The target was a putative pterin-4-alpha-carbinolamine dehydratase from Paenibacillus.

Target sequence: MAAANKLSYDQVAVKLAGLNGWNLRDERTIEKTYECRDFKTAIDFVRRVADVAESLKHHPFIKVDDRRVTMQLSTHDAGGLTDLDFTSAVQYDGVLPVA

Starting minibinder sequence: SKREYKGLLKALDDKVDEYERLYGEKKISEKYYKNFASKAAIVLESMLEKNKKDEEISGLIIEQTKINIKKFSNPEVKAQFKRLLPKLKAIAAQ

Backbone model:
């Protein structure tokens, strides 16, 4: 596995511009809250996210509050955000249909 | 570095193409499309402020802004980048 390279501020800004609903939580973490139709749909979404996270070998922090799912992405070993965090964000957005 | 900024601008340009395609195919809302355009404008201005003394990098940023005017099909977004362009040129001339 190649070492993950920490992204610069400008690299993060460009990649965030290409996402919807993802924001910096801090300099090392991006975060999005998904609003699902109901609690059961939220749990189904988390299950599908788990399948993606396992295939990527990269797991988000996940919080479920009723029908709201909050996900945070960071690469601890890199001390910040990497391409893998943004690849993960794109794929998690793909689990839900674009409304 | 100049290579880094060329890569960043290429990535941004690829996203413009993607959002135009998705918008034209009605796969994203006008709100999401406009949000992307606004973020892209902010990024271009921020990069220019950091690089205003570098004629090659500032020139590339100004050129990408001109490209965005041509590529974005939505009239309000086009107008946004048309207003951005002289602002960036003024910053680069400081």
């Amino acid at each position: 596995m190649a070492a993950a390279n920490k992204l610069s501020y400008d690299q993060v800004a460009v990649k965030l511009a290409g996402l919807n609903g993802w924001n910096l939580r801090d300099e090392r973490t991006i975060e999005k809250t998904y609003e699902c139709r109901d609690f059961k749909t939220a749990i189904d979404f988390v299950r599908r996210v788990a399948d993606v996270a396992e295939s990527l070998k990269h797991h988000p922090f996940i919080k479920v509050d009723d029908r709201r799912v909050t996900m945070q992405l960071s690469t601890h070993d890199a001390g910040g955000l990497t391409d893998l965090d943004f690849t993960s964000a794109v794929q998690y957005d793909g689990v839900l249909p674009v409304a | 570095s100049k290579r880094e900024y060329k890569g960043l601008l290429k990535a941004l340009d690829d996203k413009v193409d993607e959002y135009e395609r998705l918008y034209g195919e009605k796969k994203i809302s006008e709100k999401y499309y406009k949000n992307f355009a606004s973020k892209a404008a902010i990024v271009l201005e921020s990069m220019l402020e950091k690089n205003k003394k570098d004629e090659e990098i500032s020139g590339l940023i100004i050129e990408q802004t001109k490209i965005n005017i041509k590529k974005f099909s939505n009239p309000e977004v086009k107008a946004q980048f048309k207003r951005l362009l002289p602002k960036l040129k003024a910053i680069a001339a400081q």

All structures and binding outcomes here were predicted computationally, and none was measured in an experiment.

## Mutant 1: position 11

The predicted interface after mutating the binder from A to E at position 11 was plausibly more stable. The alanine, in helix 1, had only grazed target V14. The longer glutamate rested against that valine and formed a salt bridge with target K15, so the gain probably came from added reach and a complementary charge. This mutant became the parent sequence.

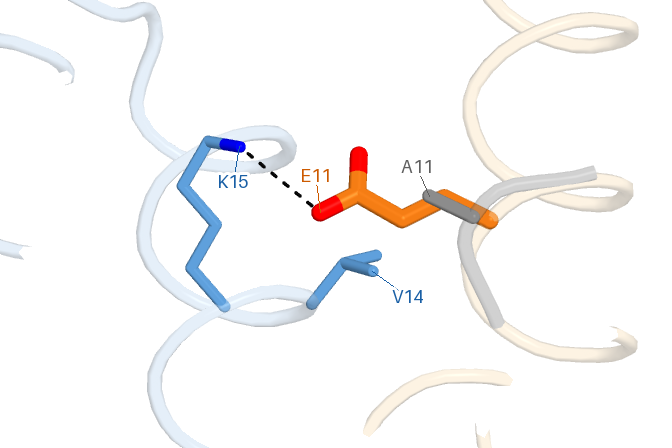
A to E at position 11, with the old side chain in gray, the new one in orange, and target V14 and K15 in blue. Dashes in these pictures mark polar contacts in a single prediction; only those that persist from model to model count as bonds in the text.

## Mutant 2: positions 8 and 43

Binding was modelled for L to R at position 8 together with V to I at position 43, which hurt it badly. In the parent sequence, L8 in helix 1 lay against target D10, Q11 and V14, and V43 in helix 2 met target A13. The mutant could not be placed reliably on the target. A buried charge or crowding could be responsible, but the effects of the mutations could not be separated. Neither was kept.

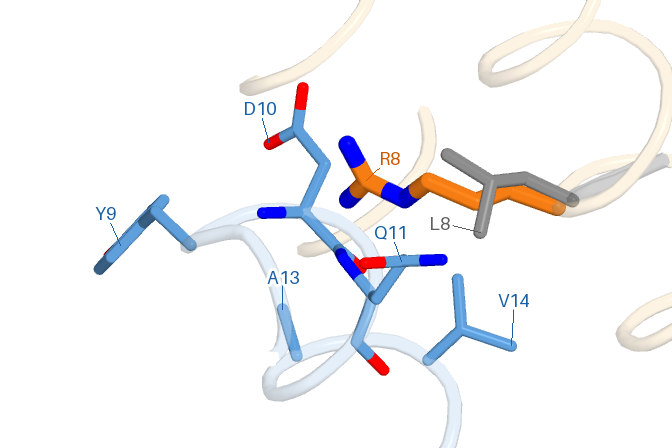
L to R at position 8, superimposed on the parent's pose, with target Y9, D10, Q11, A13 and V14.

## Mutant 3: position 39

The mutant with K to M at position 39 was expected to bind far less avidly than the parent sequence. The lysine, in helix 2, had leaned on target A17 and donated a hydrogen bond to the backbone of target L19. Methionine preserved the A17 contact but has no side-chain donor, which suggested that the polar tip of the lysine mattered. K39 was retained.

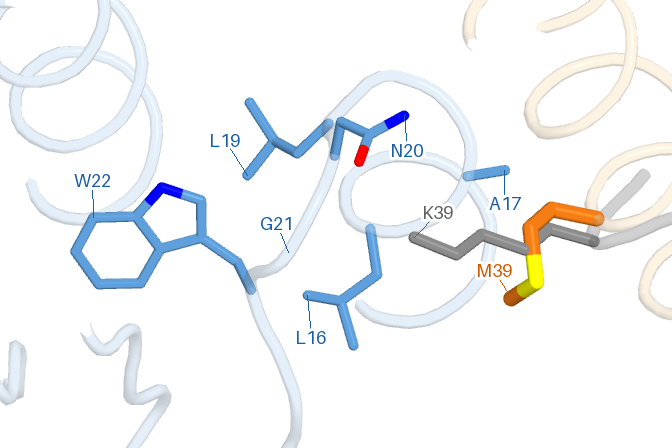
K to M at position 39, with target L16, A17, L19, N20, G21 and W22.

## Mutant 4: position 19

With Y to F at position 19, the prediction was that binding would probably improve. The tyrosine, in helix 1, had hydrogen-bonded to the backbone of target G18, whereas phenylalanine simply packed there. Binder Y32 gained a hydrogen bond to that backbone and a contact with target L19. Binder K15 shifted from target G18 to V14, and binder Y5 lost its packing against target D10.

Removing the hydroxyl may have let the ring settle against the glycine while Y32 satisfied the backbone. This mutant became the parent sequence.

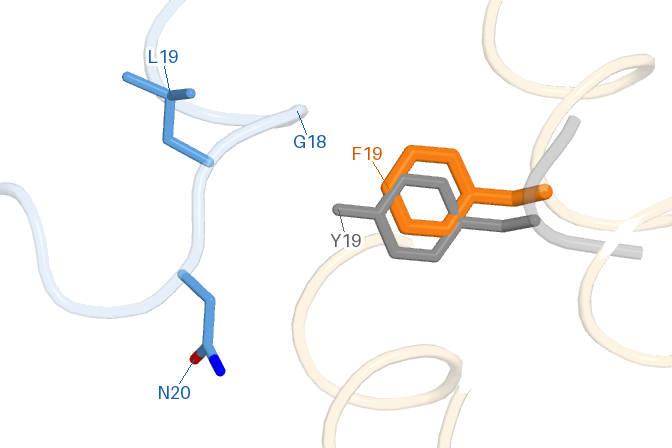
Y to F at position 19, with target G18, L19 and N20.

## Mutant 5: positions 19 and 46

After F to T at position 19 and S to I at position 46, the computed interface was much less stable. Threonine made no consistent contact where the ring had covered target G18, and binder Y32 no longer packed against target L19. In helix 2, isoleucine sat against target Y9, which the serine had only skimmed. Losing the ring may have outweighed that new contact, although neither mutation was tested alone. Both were discarded.

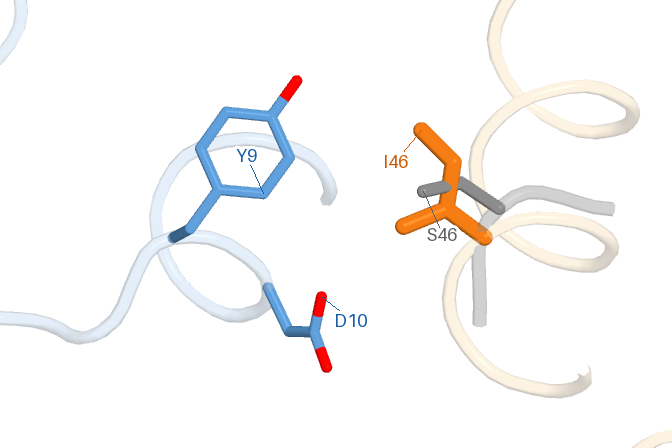
S to I at position 46, with target Y9 and D10.

## Mutant 6: position 5

Y to D at position 5 severely hurt predicted binding. The tyrosine, in helix 1, had formed a hydrogen bond with target D10. Aspartate instead placed a negative charge beside that carboxylate, where it was probably repelled. The hydrogen bonds from binder E4 to target S8 and from binder K39 to the target L19 backbone also disappeared. The parent sequence was unchanged.

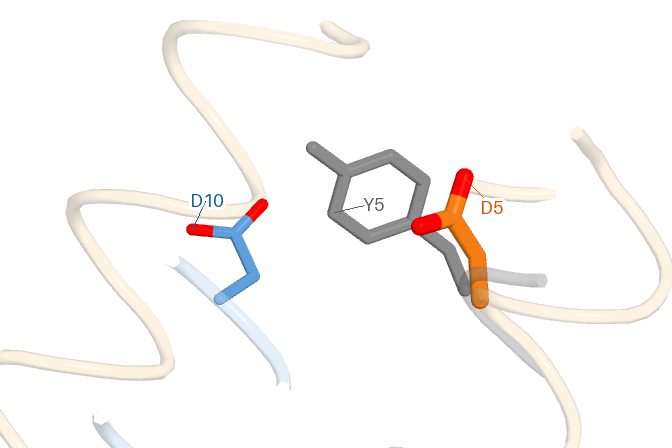
Y to D at position 5, beside target D10.

## Mutant 7: position 5

The mutant carrying Y to N at position 5 was predicted to bind much less avidly than the parent sequence. Asparagine found no lasting contact with the target, and binder K39 again lost its bond to the target L19 backbone. Since asparagine is neutral, repulsion alone could not explain both results at this position. The site more likely needed the length and bulk of tyrosine to reach target D10, and Y5 stayed.

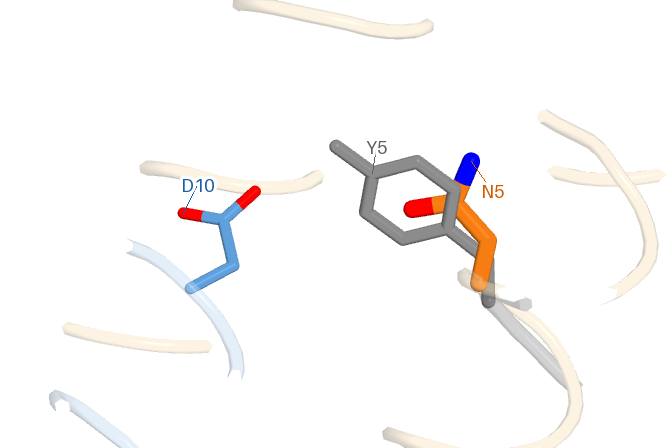
Y to N at position 5, beside target D10.

## Mutant 8: position 39

If K to M at position 39 were made in the parent sequence that now carried F19, binding was again expected to be heavily compromised. Methionine still touched target A17 and still lacked the hydrogen bond to the target L19 backbone. Binder Y5 and K15 regained packing against target D10 and G18, respectively, but this did not compensate. A similar loss in a different background strengthened the case for the backbone bond, and the mutation was dropped.

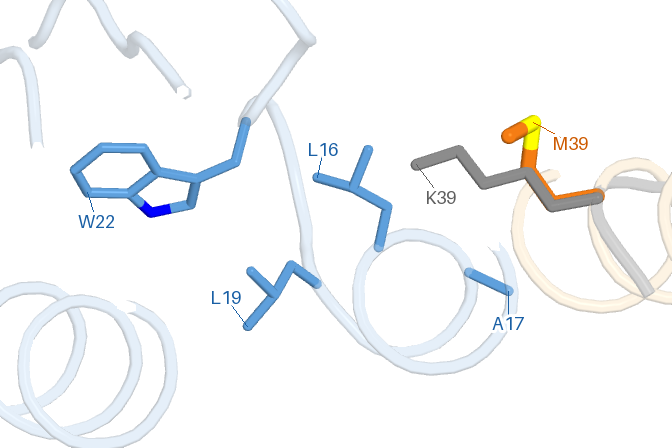
K to M at position 39, with target L16, A17, L19 and W22.

## Mutant 9: positions 32 and 47

The modelled interface after Y to R at position 32 and M to F at position 47, both in helix 2, was plausibly more stable. Arginine preserved the tyrosine's hydrogen bond to the target G18 backbone and its contact with target N20, but gave up target L19. Phenylalanine lay across target D10 and V14, where methionine had scarcely reached D10. Binder Y5 also resumed packing against D10.

Fuller packing at position 47 was a reasonable explanation, but the result belonged to the pair. Both mutations entered the parent sequence.

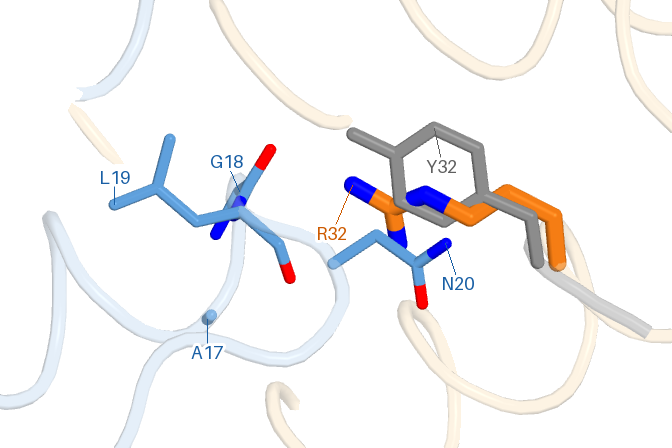
Y to R at position 32, with target A17, G18, L19 and N20.

## Mutant 10: position 47

Binding was computed for F to K at position 47, which hurt it greatly. No dependable arrangement of the complex emerged, so the lysine's contacts could not be described. A flexible, charged side chain was presumably a poor substitute for the flat ring that had covered target D10 and V14, even with an acidic residue nearby. F47 was retained.

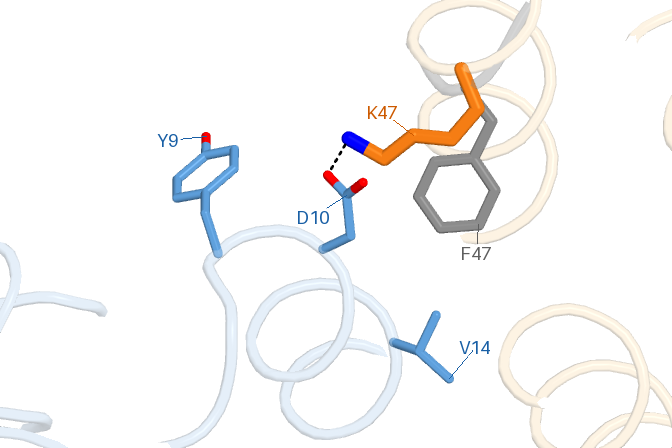
F to K at position 47, with target Y9, D10 and V14.

## Mutant 11: positions 32 and 39

The mutant combining R to K at position 32 with K to I at position 39 was expected to bind far less avidly than the parent sequence. Binder K32 still touched target N20, and binder I39 still touched target A17, but the hydrogen bonds to the target backbone at G18 and L19 were gone. Binder L12 also came away from target V14, while binder K15 picked up target G18.

The loss resembled that seen with methionine at position 39, although position 32 could have contributed. Neither mutation was carried forward.

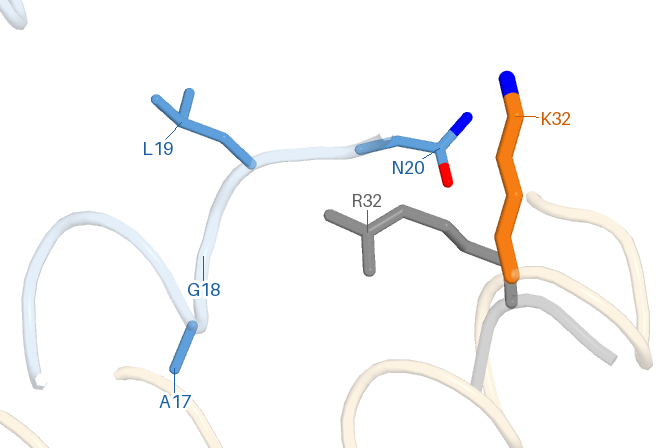
R to K at position 32, with target A17, G18, L19 and N20.

## Mutant 12: position 47

With F to R at position 47, binding was predicted to be seriously compromised. Arginine packed against target D10 and formed a salt bridge with it, but lost the ring's contact with target V14. Meanwhile, binder K50 lost its own salt bridge to D10, and binder Y5 stopped packing there. The new charge seemed to displace existing partners of the aspartate while sacrificing hydrophobic contact. The parent sequence kept F47.

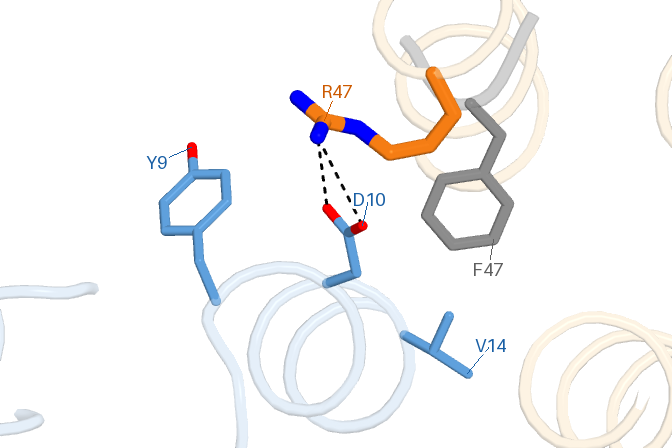
F to R at position 47, with target Y9, D10 and V14.

## Mutant 13: position 15

After K to Q at position 15 of the binder, the predicted interface was plausibly as stable as before. The lysine, in helix 1, had rested against target V14, and glutamine instead hydrogen-bonded to that residue's backbone. The exchange appeared roughly even, suggesting that a positive charge was not required here. The mutation was not adopted.

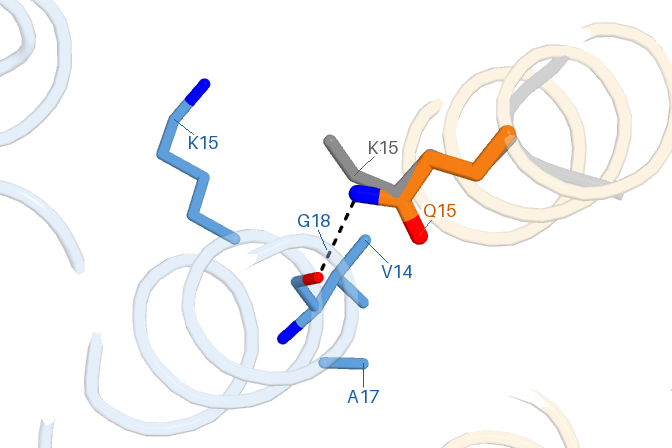
K to Q at binder position 15, with target V14, K15, A17 and G18.

## Mutant 14: positions 11 and 39

E to F at position 11 was evaluated with K to W at position 39, and together they sharply reduced predicted binding. The binder's placement was too uncertain to assign new contacts. Phenylalanine could not reproduce the glutamate's salt bridge to target K15, and a bulky tryptophan was unlikely to mimic the lysine's bond to the target L19 backbone. Either change or both could have caused the loss, and both were discarded.

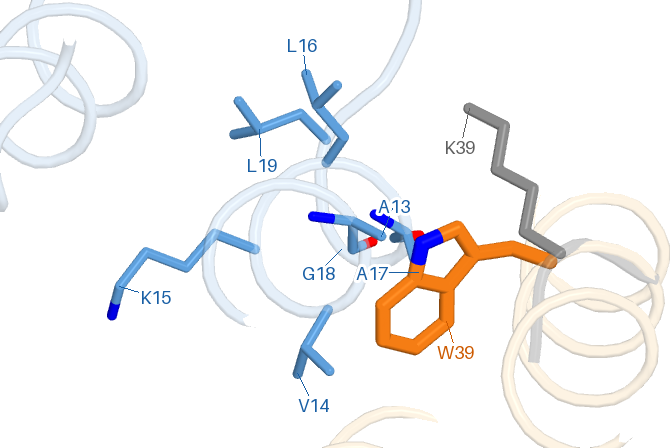
K to W at position 39, superimposed on the parent's pose, with target residues A13 through L19.

## Mutant 15: position 50

The mutant with K to R at position 50 was expected to bind about as well as the parent sequence. At this helix 2 site, arginine maintained the salt bridge with target D10 and added a contact with target Y9. The extra packing brought no evident benefit, so the shared positive charge was probably what counted. K50 stayed in place.

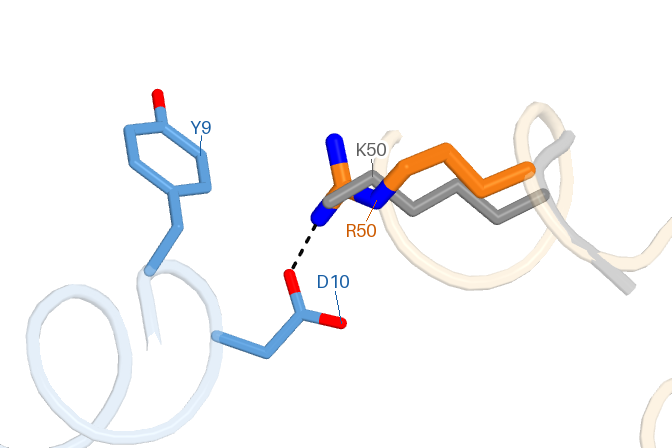
K to R at position 50, with target Y9 and D10.

## Mutant 16: position 12

If L to E at position 12 were made, the prediction was for greatly weakened binding. The leucine, in helix 1, had packed against target V14, which glutamate hardly reached. The mutation likely both removed hydrophobic contact and put a carboxylate in nonpolar surroundings. Unlike the glutamate at neighbouring position 11, it found no salt bridge on the target. L12 was retained.

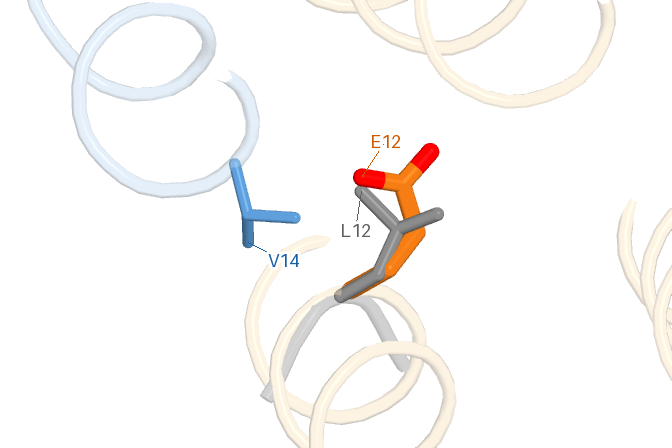
L to E at position 12, beside target V14.

## Mutant 17: position 8

The computed interface after L to M at position 8 was about as stable as before. Methionine lay against target D10, Q11 and V14, just as leucine had. A nonpolar side chain of similar volume apparently filled this space equally well. The parent sequence kept L8.

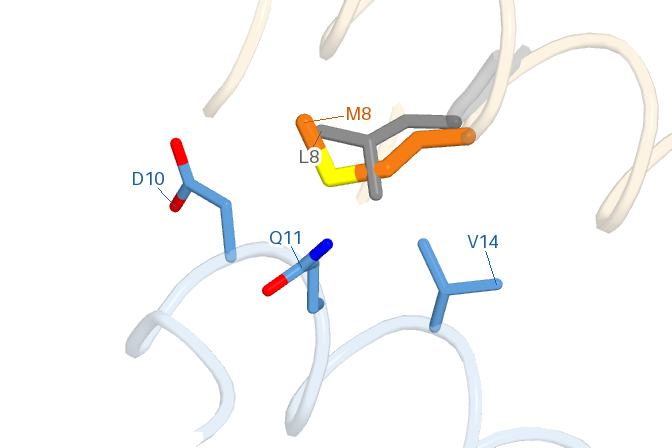
L to M at position 8, with target D10, Q11 and V14.

## Mutant 18: position 32

Binding was modelled for R to V at position 32, which neither clearly helped nor hurt it. Valine lost the hydrogen bond to the target G18 backbone and only brushed target N20, so the contacts did not explain the unchanged outcome. The arginine apparently contributed little. This indirectly pointed to position 47 for the gain in mutant 9 and to position 39 for the loss in mutant 11. The valine was not adopted.

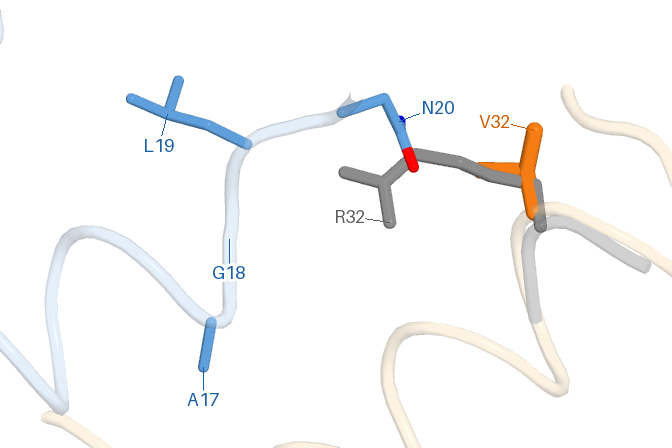
R to V at position 32, with target A17, G18, L19 and N20.

## The best design

Mutant 9 was the best design overall. It differed from the start by A to E at position 11, Y to F at position 19, Y to R at position 32 and M to F at position 47. Its predicted binding was far better than that of the starting sequence, and its interface was modelled with confidence.

Final sequence: SKREYKGLLKELDDKVDEFERLYGEKKISEKRYKNFASKAAIVLESFLEKNKKDEEISGLIIEQTKINIKKFSNPEVKAQFKRLLPKLKAIAAQ

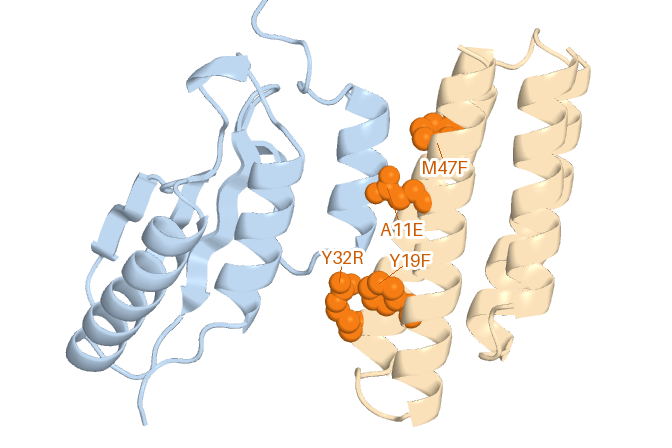
The whole final complex, with the target in pale blue, the binder in pale orange, and side chains that differ from the start as orange spheres.

## What this target wanted from a binder

The predictions favored nonpolar coverage of the target helix running from Y9 to G18, especially around V14. That meant leucine or methionine at binder position 8, leucine at 12 and phenylalanine at 47. Over target G18, phenylalanine was preferred to tyrosine at binder position 19. Binder F36 and V43 covered target A17 and A13, although their individual contributions were not tested.

Around this patch, the predictions favored polar groups with the reach to meet specific partners. On the binder, these were tyrosine at 5 and lysine or arginine at 50 for target D10, glutamate at 11 for target K15, and lysine at 39 for the target L19 backbone. Binder positions 15 and 32 were more forgiving and accepted glutamine and valine, respectively.

The binder changes to avoid, by these predictions, were short polar residues at 5, an acidic residue at 12, hydrophobic replacements at 39 and positive charges at 47. Arginine at 8 and threonine at 19 were also suspect, but appeared only alongside other mutations. A new salt bridge was favored where it added to the existing packing, and disfavored where it displaced hydrophobic contact and an established charge pair.